A lone lysine stood out at this site on a GFA family protein from Halieaceae: it was the only site residue in a helix, surrounded by strands and loops rich in aromatic and aliphatic side chains. The binder was a nanobody, numbered sequentially along its chain. All structures and binding effects were computed, not measured.

Target: MDGIGGFATGHCACGDISYRMLSPPMIVHCCHCSWCQRETGSAFAVNALIERDRLEIDSSPVETTRRPSASGQGQTVHSCPRCRTVLWSHYNYAGIGAKIAFVRAGTLDDPGLAPPDVHIFTSTKQSWLPLPGNSLAYPE

Starting nanobody: EVKLVESGGGLVQPGGSLRLSCAASGSTFSIGIVGWYRQTPGKQRDLVADIDFDDDLSYGDSVKGRFTISRDNTKNTVYLQMNSLKPEDTAVYYCYGVSLFDREYWGQGTQVTVSS

This is the structural model for those sequences.
């Protein structure tokens, strides 16, 4: 490839907010923690981690909410104000927090482009959900 | 969980060199920043050097030009090459890491002593 024309695009459920990933993600993780289960209403959340400067987001206003984090500096979650789809989040920790965007992989126009590389917090993974046989997995 | 283990400390004469190693284990994919702090008795820990996931480097002012941080991702190991050591570099050197998930990890520390 002689230049990066883009890796993928995505949008919220209603289409008001769209974005473009300019490169493949650094890593795709599937988080099985209880918070992700509650927040999504599902068994897990899949996030594609990408440097923020490689994520182009349309200029339309997004809704932000803040949640606690281990450092106490918090995490900012970005969602569509109309349909409430969560699009990406980032930690607020100084030094690296705003540099990395956690893009919710289910909002990609083709979510099959971002299969998980790793499963985390498998200590709270639903037992009825088997992982693929060669999965890299960590209890926490 | 990430575990960090330092090695390579010791006694060295002024003007000498020493290389510290920090081996990481566990969920090392999650490390966003890794580096070194040092502490002398009765003082706060001071940044020596760190390197982030994007190879951005930071150095403390007193070590710029003399110390070099590097890493070997195949060994999950970070190195601190310390050249032109001075008596004021005497301290306990701690490896530290900050995860992409907003957690800090610290090693147990290794003593470096610079004296004639």
């Amino acid at each position: 490839m002689d230049g990066i024309g883009g890796f993928a695009t995505g949008h919220c459920a209603c289409g008001d907010i769209s974005y473009r990933m300019l490169s493949p993600p650094m890593i795709v993780h599937c988080c099985h923690c209880s918070w992700c289960q509650r927040e999504t209403g599902s068994a897990f959340a899949v996030n594609a981690l990408i440097e923020r400067d490689r994520l182009e987001i349309d200029s339309s206003p997004v809704e932000t909410t803040r949640r606690p984090s281990a450092s106490g500096q918090g995490q900012t979650v970005h969602s569509c104000p109309r349909c409430r789809t969560v699009l990406w989040s980032h930690y607020n920790y100084a030094g690296i927090g705003a540099k990395i965007a956690f893009v919710r992989a289910g909002t990609l126009d083709d979510p099959g482009l971002a299969p998980p590389d790793v499963h985390i917090f498998t200590s709270t993974k639903q037992s009825w959900l088997p992982l693929p046989g060669n999965s890299l997995a960590y209890p926490e | 969980e990430v575990k960090l283990v330092e090695s390579g400390g010791g006694l060295v004469q002024p003007g000498g060199s020493l290389r510290l190693s920090c081996a990481a284990s566990g969920s090392t994919f999650s490390i966003g920043i890794v580096g070194w702090y040092r502490q002398t008795p009765g003082k706060q820990r001071d940044l020596v050097a760190d390197i982030d996931f994007d190879d951005d480097l930071s150095y403390g002012d007193s070590v710029k030009g003399r110390f070099t941080i590097s890493r070997d991702n195949t060994k999950n190991t970070v190195y601190l090459q310390m050249n032109s050591l001075k008596p004021e570099d005497t301290a306990v050197y701690y490896c530290y890491g900050v995860s992409l998930f907003d957690r800090e990890y610290w090693g147990q520390g290794t003593q470096v002593t610079v004296s004639s």

## Trial 1

Under Gly32Ala, the predicted interface became stronger. In CDR1, glycine had only grazed target Ile96, whereas alanine rested against target Tyr93, as did the neighbouring binder Ile33. The added methyl probably filled a small gap beside that ring. This became the running best.

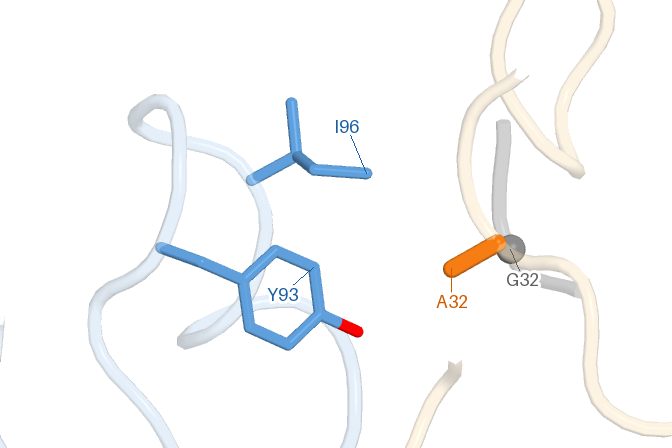
Gly32Ala near target Tyr93 and Ile96, with the old side chain in gray, the new in orange and target residues in blue. These views use one predicted model apiece and draw its polar contacts as dashes; the text goes by what most predictions agree on, which may be fewer bonds.

## Trial 2

According to the prediction, Ser27Asn+Leu100Tyr made the binder better at holding the target. In CDR3, Tyr100 kept leucine's contacts with target Leu49 and Ile100, reached target Met26 and His29, and made a backbone hydrogen bond to target Tyr93. In CDR1, Asn27 lay against target Tyr138 as serine had, while binder Ser30 gained a hydrogen bond to His29. Both edits were carried forward, their shares unresolved.

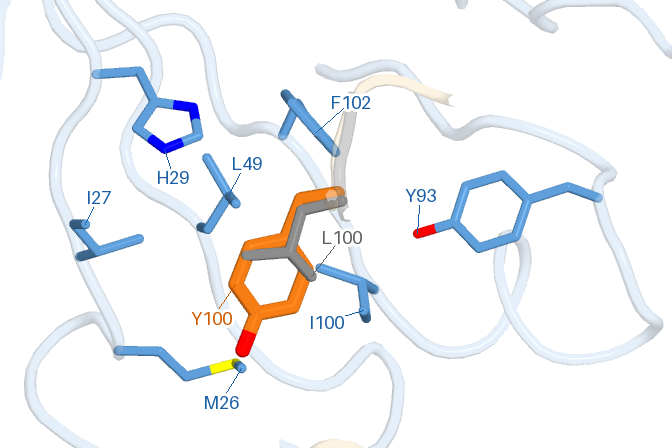
Leu100Tyr among target Met26, His29, Leu49, Tyr93 and Ile100.

## Trial 3

Tyr100His made predicted binding much weaker. Histidine still met target Leu49 and Ile100 but lost Met26, His29 and the backbone bond to Tyr93. The smaller, more polar ring likely filled this largely hydrophobic patch poorly, and Tyr100 stayed.

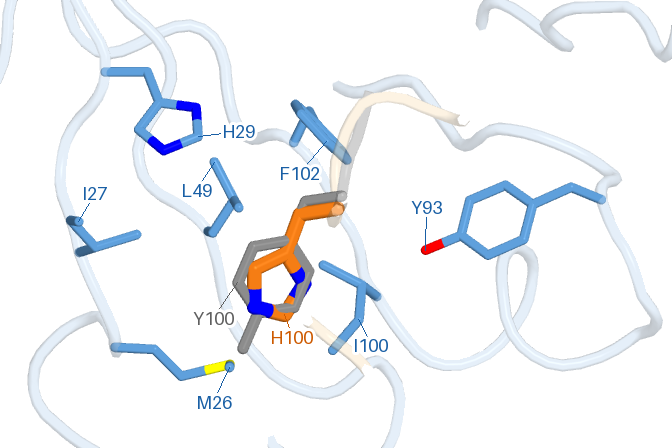
Tyr100His with target Met26, His29, Leu49 and Ile100.

## Trial 4

Under Asp54His+Phe101Leu, the modelled interface became far weaker. In CDR2, His54 replaced a like-charge encounter with target Glu51 with a hydrogen bond, seemingly a benefit. In CDR3, however, Phe101 had touched target His29, Tyr91, Ile120 and Phe121, and leucine retained only Ile120. Losing the ring may have been the main cost, though the pairing left that uncertain. Neither edit was kept.

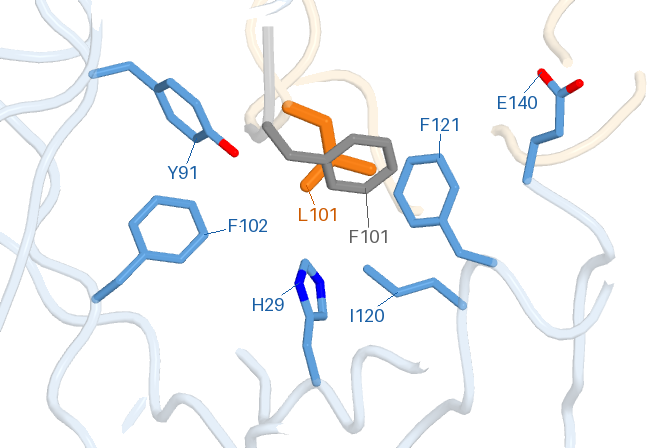
Phe101Leu with target His29, Tyr91, Ile120 and Phe121.

## Trial 5

The prediction had Asp52Glu+Val98Ile holding the target better. In CDR2, Asp52 had merely brushed target Ile96; the longer glutamate formed a salt bridge with target Lys99, and binder Asp54 and Asp56 did likewise. In CDR3, Ile98 leaned on target Tyr93 as valine had. The acidic cluster was a plausible cause, but neither edit was tested alone. The pair joined the running best.

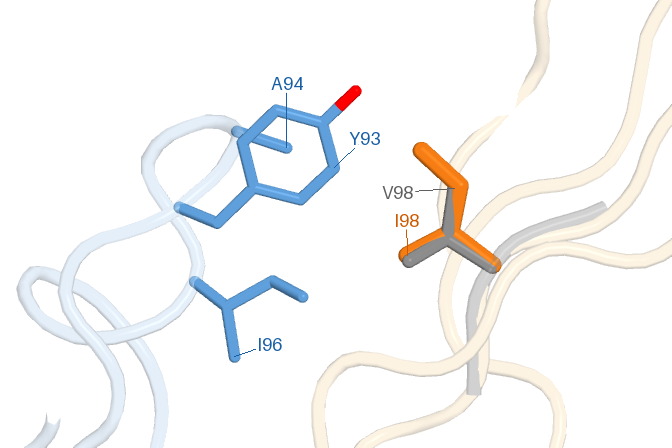
Val98Ile beside target Tyr93, Ala94 and Ile96.

## Trial 6

Tyr100Phe+Asp102Gly made computed binding much weaker. In CDR3, Asp102 had hydrogen-bonded to target Ser69 and Ser71 and nestled against target Tyr91 and Tyr93; glycine only skimmed the surface. Phe100 lost target Met26 and Phe102, and binder Asp54 and Asp56 let go of target Lys99. Either edit could have contributed, and both were dropped.

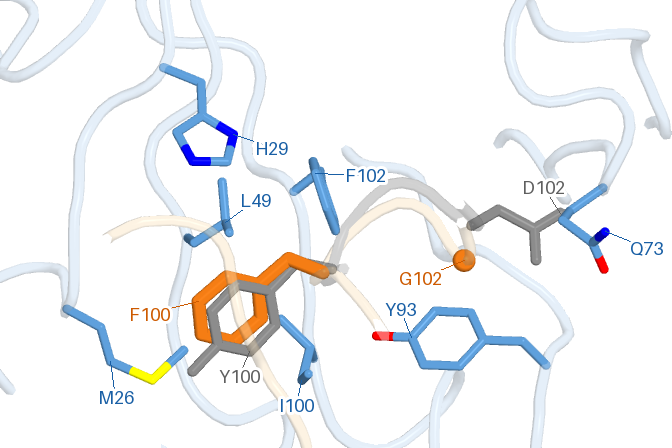
Tyr100Phe+Asp102Gly with target Met26, Leu49, Gln73, Tyr93 and Phe102.

## Trial 7

Under Asp102Pro, the predicted interface became far weaker. Proline preserved contact with target Tyr91 and Tyr93 but had no polar side chain for target Ser69 and Ser71. Those hydrogen bonds apparently mattered, although proline may also have strained CDR3. Asp102 remained.

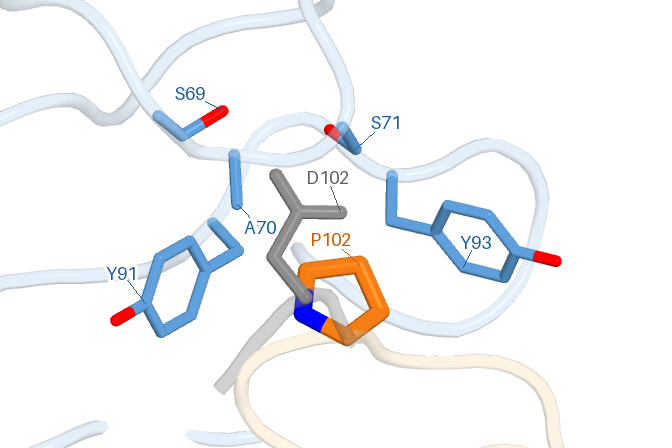
Asp102Pro near target Ser69, Ser71, Tyr91 and Tyr93.

## Trial 8

According to the prediction, Phe101Leu alone made the binder worse at holding the target. This time leucine kept the ring's partners, target His29, Tyr91, Ile120 and Phe121, and added target Phe102, so its contacts did not explain the decline. A flat ring may fit these aromatic neighbours better; binder Asp56 also lost its salt bridge to target Lys99. The edit was discarded.

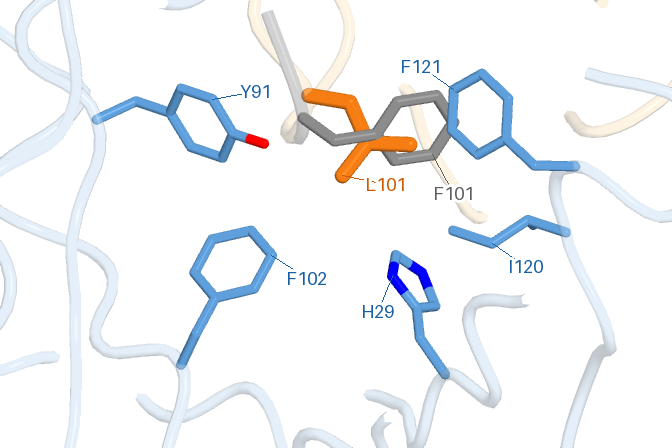
Phe101Leu among target His29, Tyr91, Phe102, Ile120 and Phe121.

## Trial 9

Ile33Leu+Phe101Tyr made predicted binding stronger. In CDR1, Leu33 settled against target Ile96, which isoleucine had hardly reached, perhaps because leucine branches farther from the backbone. Tyr101 kept phenylalanine's contacts and added a hydrogen bond to the backbone of target Glu140. Both edits entered the running best.

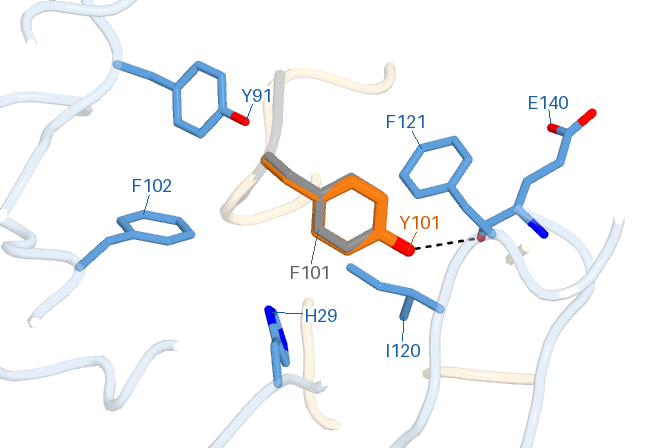
Phe101Tyr with target His29, Tyr91, Ile120, Phe121 and Glu140.

## Trial 10

Under Ile98Glu+Tyr101Asp, the modelled interface became weaker. Glu98 still lay against target Tyr93, but Asp101 touched only target Tyr91, giving up His29, Ile120, Phe121 and Glu140. A short, charged side chain probably suited that aromatic pocket badly, though Glu98 may have shared the blame. Neither was retained.

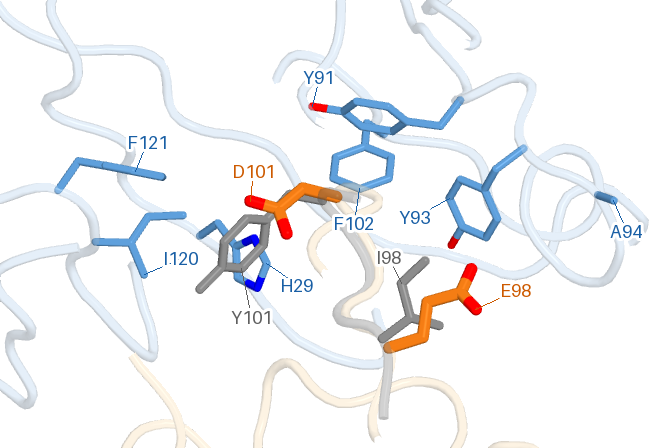
Ile98Glu+Tyr101Asp near target His29, Tyr91, Tyr93, Ile120 and Phe121.

## Trial 11

The prediction had Gly26Met holding the target less well. In CDR1, glycine had made a backbone hydrogen bond to target Tyr138, whereas methionine found no lasting partner. Binder Glu1 and Tyr101 also lost their bonds to the backbone of target Glu140, suggesting that the added bulk disturbed the fit along the target's tail. Gly26 stayed.

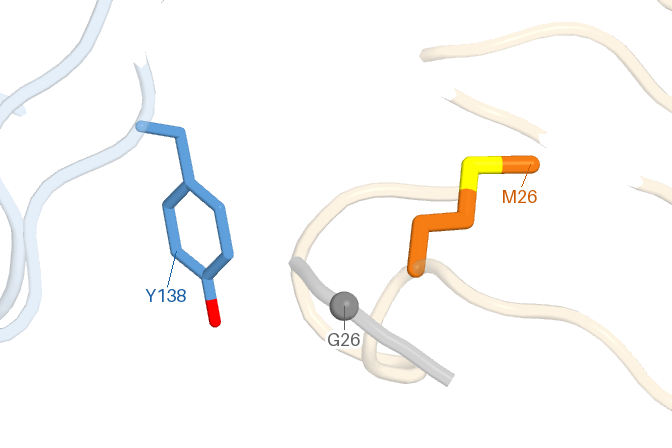
Gly26Met beside target Tyr138.

## Trial 12

Asn27Leu+Ala32Ile made computed binding weaker. Leu27 still met target Tyr138, while Ile32 touched target Ile96 instead of Tyr93. Hydrogen bonds from binder Ser30 to target His29 and from binder Glu1 to target Glu140 disappeared. The greasier pair may have shifted CDR1, and it was not carried forward.

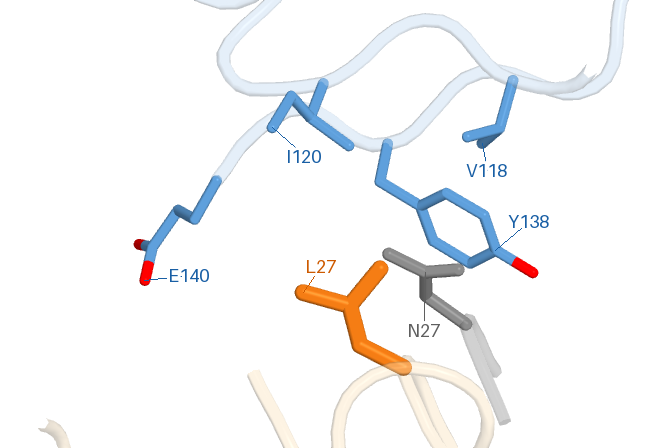
Asn27Leu near target Val118, Ile120, Tyr138 and Glu140.

## Trial 13

Under Tyr101Phe, the predicted interface was neither appreciably stronger nor weaker. Phenylalanine lost target Glu140 but kept His29, Tyr91, Ile120 and Phe121. The ring thus seemed to matter more than the hydroxyl, pointing to Leu33 as the likelier source of the gain in trial 9. The running best kept Tyr101.

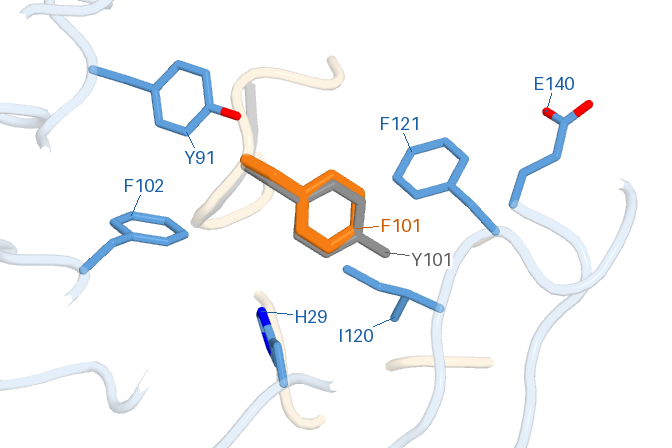
Tyr101Phe with target His29, Tyr91, Ile120, Phe121 and Glu140.

## Trial 14

According to the prediction, Asp102Thr made the binder far worse at holding the target. Despite its hydroxyl, threonine reproduced none of aspartate's hydrogen bonds and scarcely reached target Ser71. Binder Ser99 and Tyr100 also lost their backbone bonds to target Tyr93. The carboxylate appeared to anchor CDR3, and Asp102 was retained.

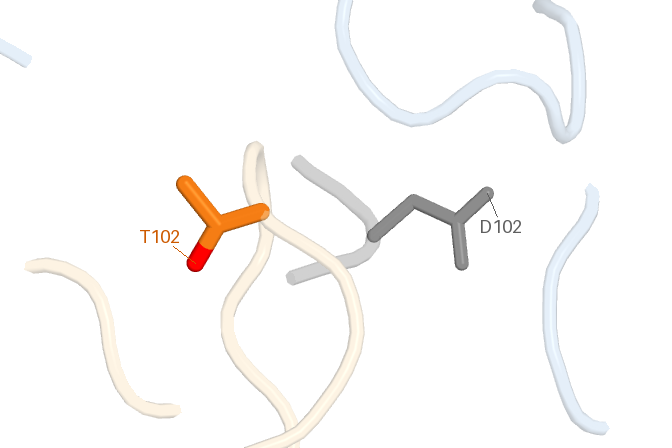
Asp102Thr, with the old binder laid onto the new pose and no target residue close enough to draw.

## Trial 15

Asn27Ser made predicted binding weaker. Serine still touched target Tyr138, but binder Phe29 moved against target Val118 and Tyr138, and binder Ser30 lost its hydrogen bond to target His29. The same had happened in the Leu27 design, so asparagine may have acted by shaping CDR1. The reversion was not kept.

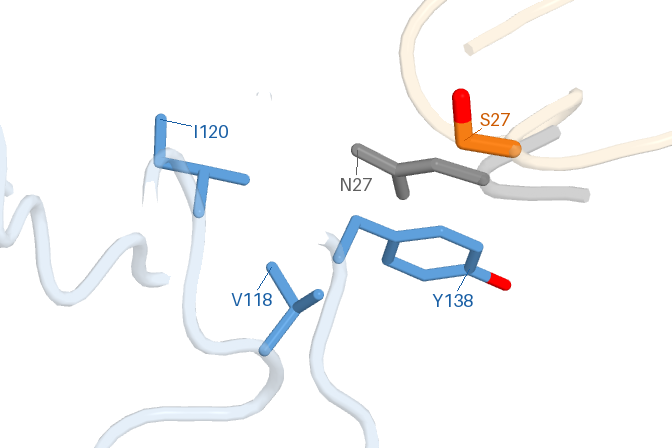
Asn27Ser near target Val118, Ile120 and Tyr138.

## The final design

The best design overall came from trial 9 and carried Ser27Asn+Gly32Ala+Ile33Leu+Asp52Glu+Val98Ile+Leu100Tyr+Phe101Tyr. It was predicted to bind far better than the start, with moderate confidence in the modelled interface.

Final nanobody: EVKLVESGGGLVQPGGSLRLSCAASGNTFSIALVGWYRQTPGKQRDLVADIEFDDDLSYGDSVKGRFTISRDNTKNTVYLQMNSLKPEDTAVYYCYGISYYDREYWGQGTQVTVSS

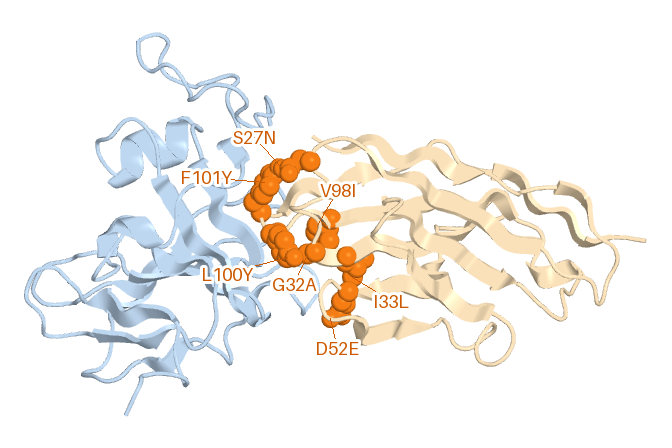
The final complex, with the target in pale blue, the binder in pale orange and side chains that differ from the start as orange spheres.

## What the target wants

The predictions favored a CDR3 with tyrosine at 100 against target Met26, His29, Leu49 and Ile100, tyrosine or phenylalanine at 101 against target Tyr91, Ile120 and Phe121, and aspartate at 102 for target Ser69 and Ser71. They favored an acidic CDR2, with Glu52, Asp54 and Asp56 around target Lys99, although none of these was varied alone. In CDR1 they favored Gly26 and Asn27 beside target Tyr138, alanine at 32 against target Tyr93, and probably leucine at 33 against target Ile96.

The changes to avoid, on these predictions, were replacing binder Asp102, putting histidine at 100, removing the ring at 101, adding bulk at 26 and giving up Asn27.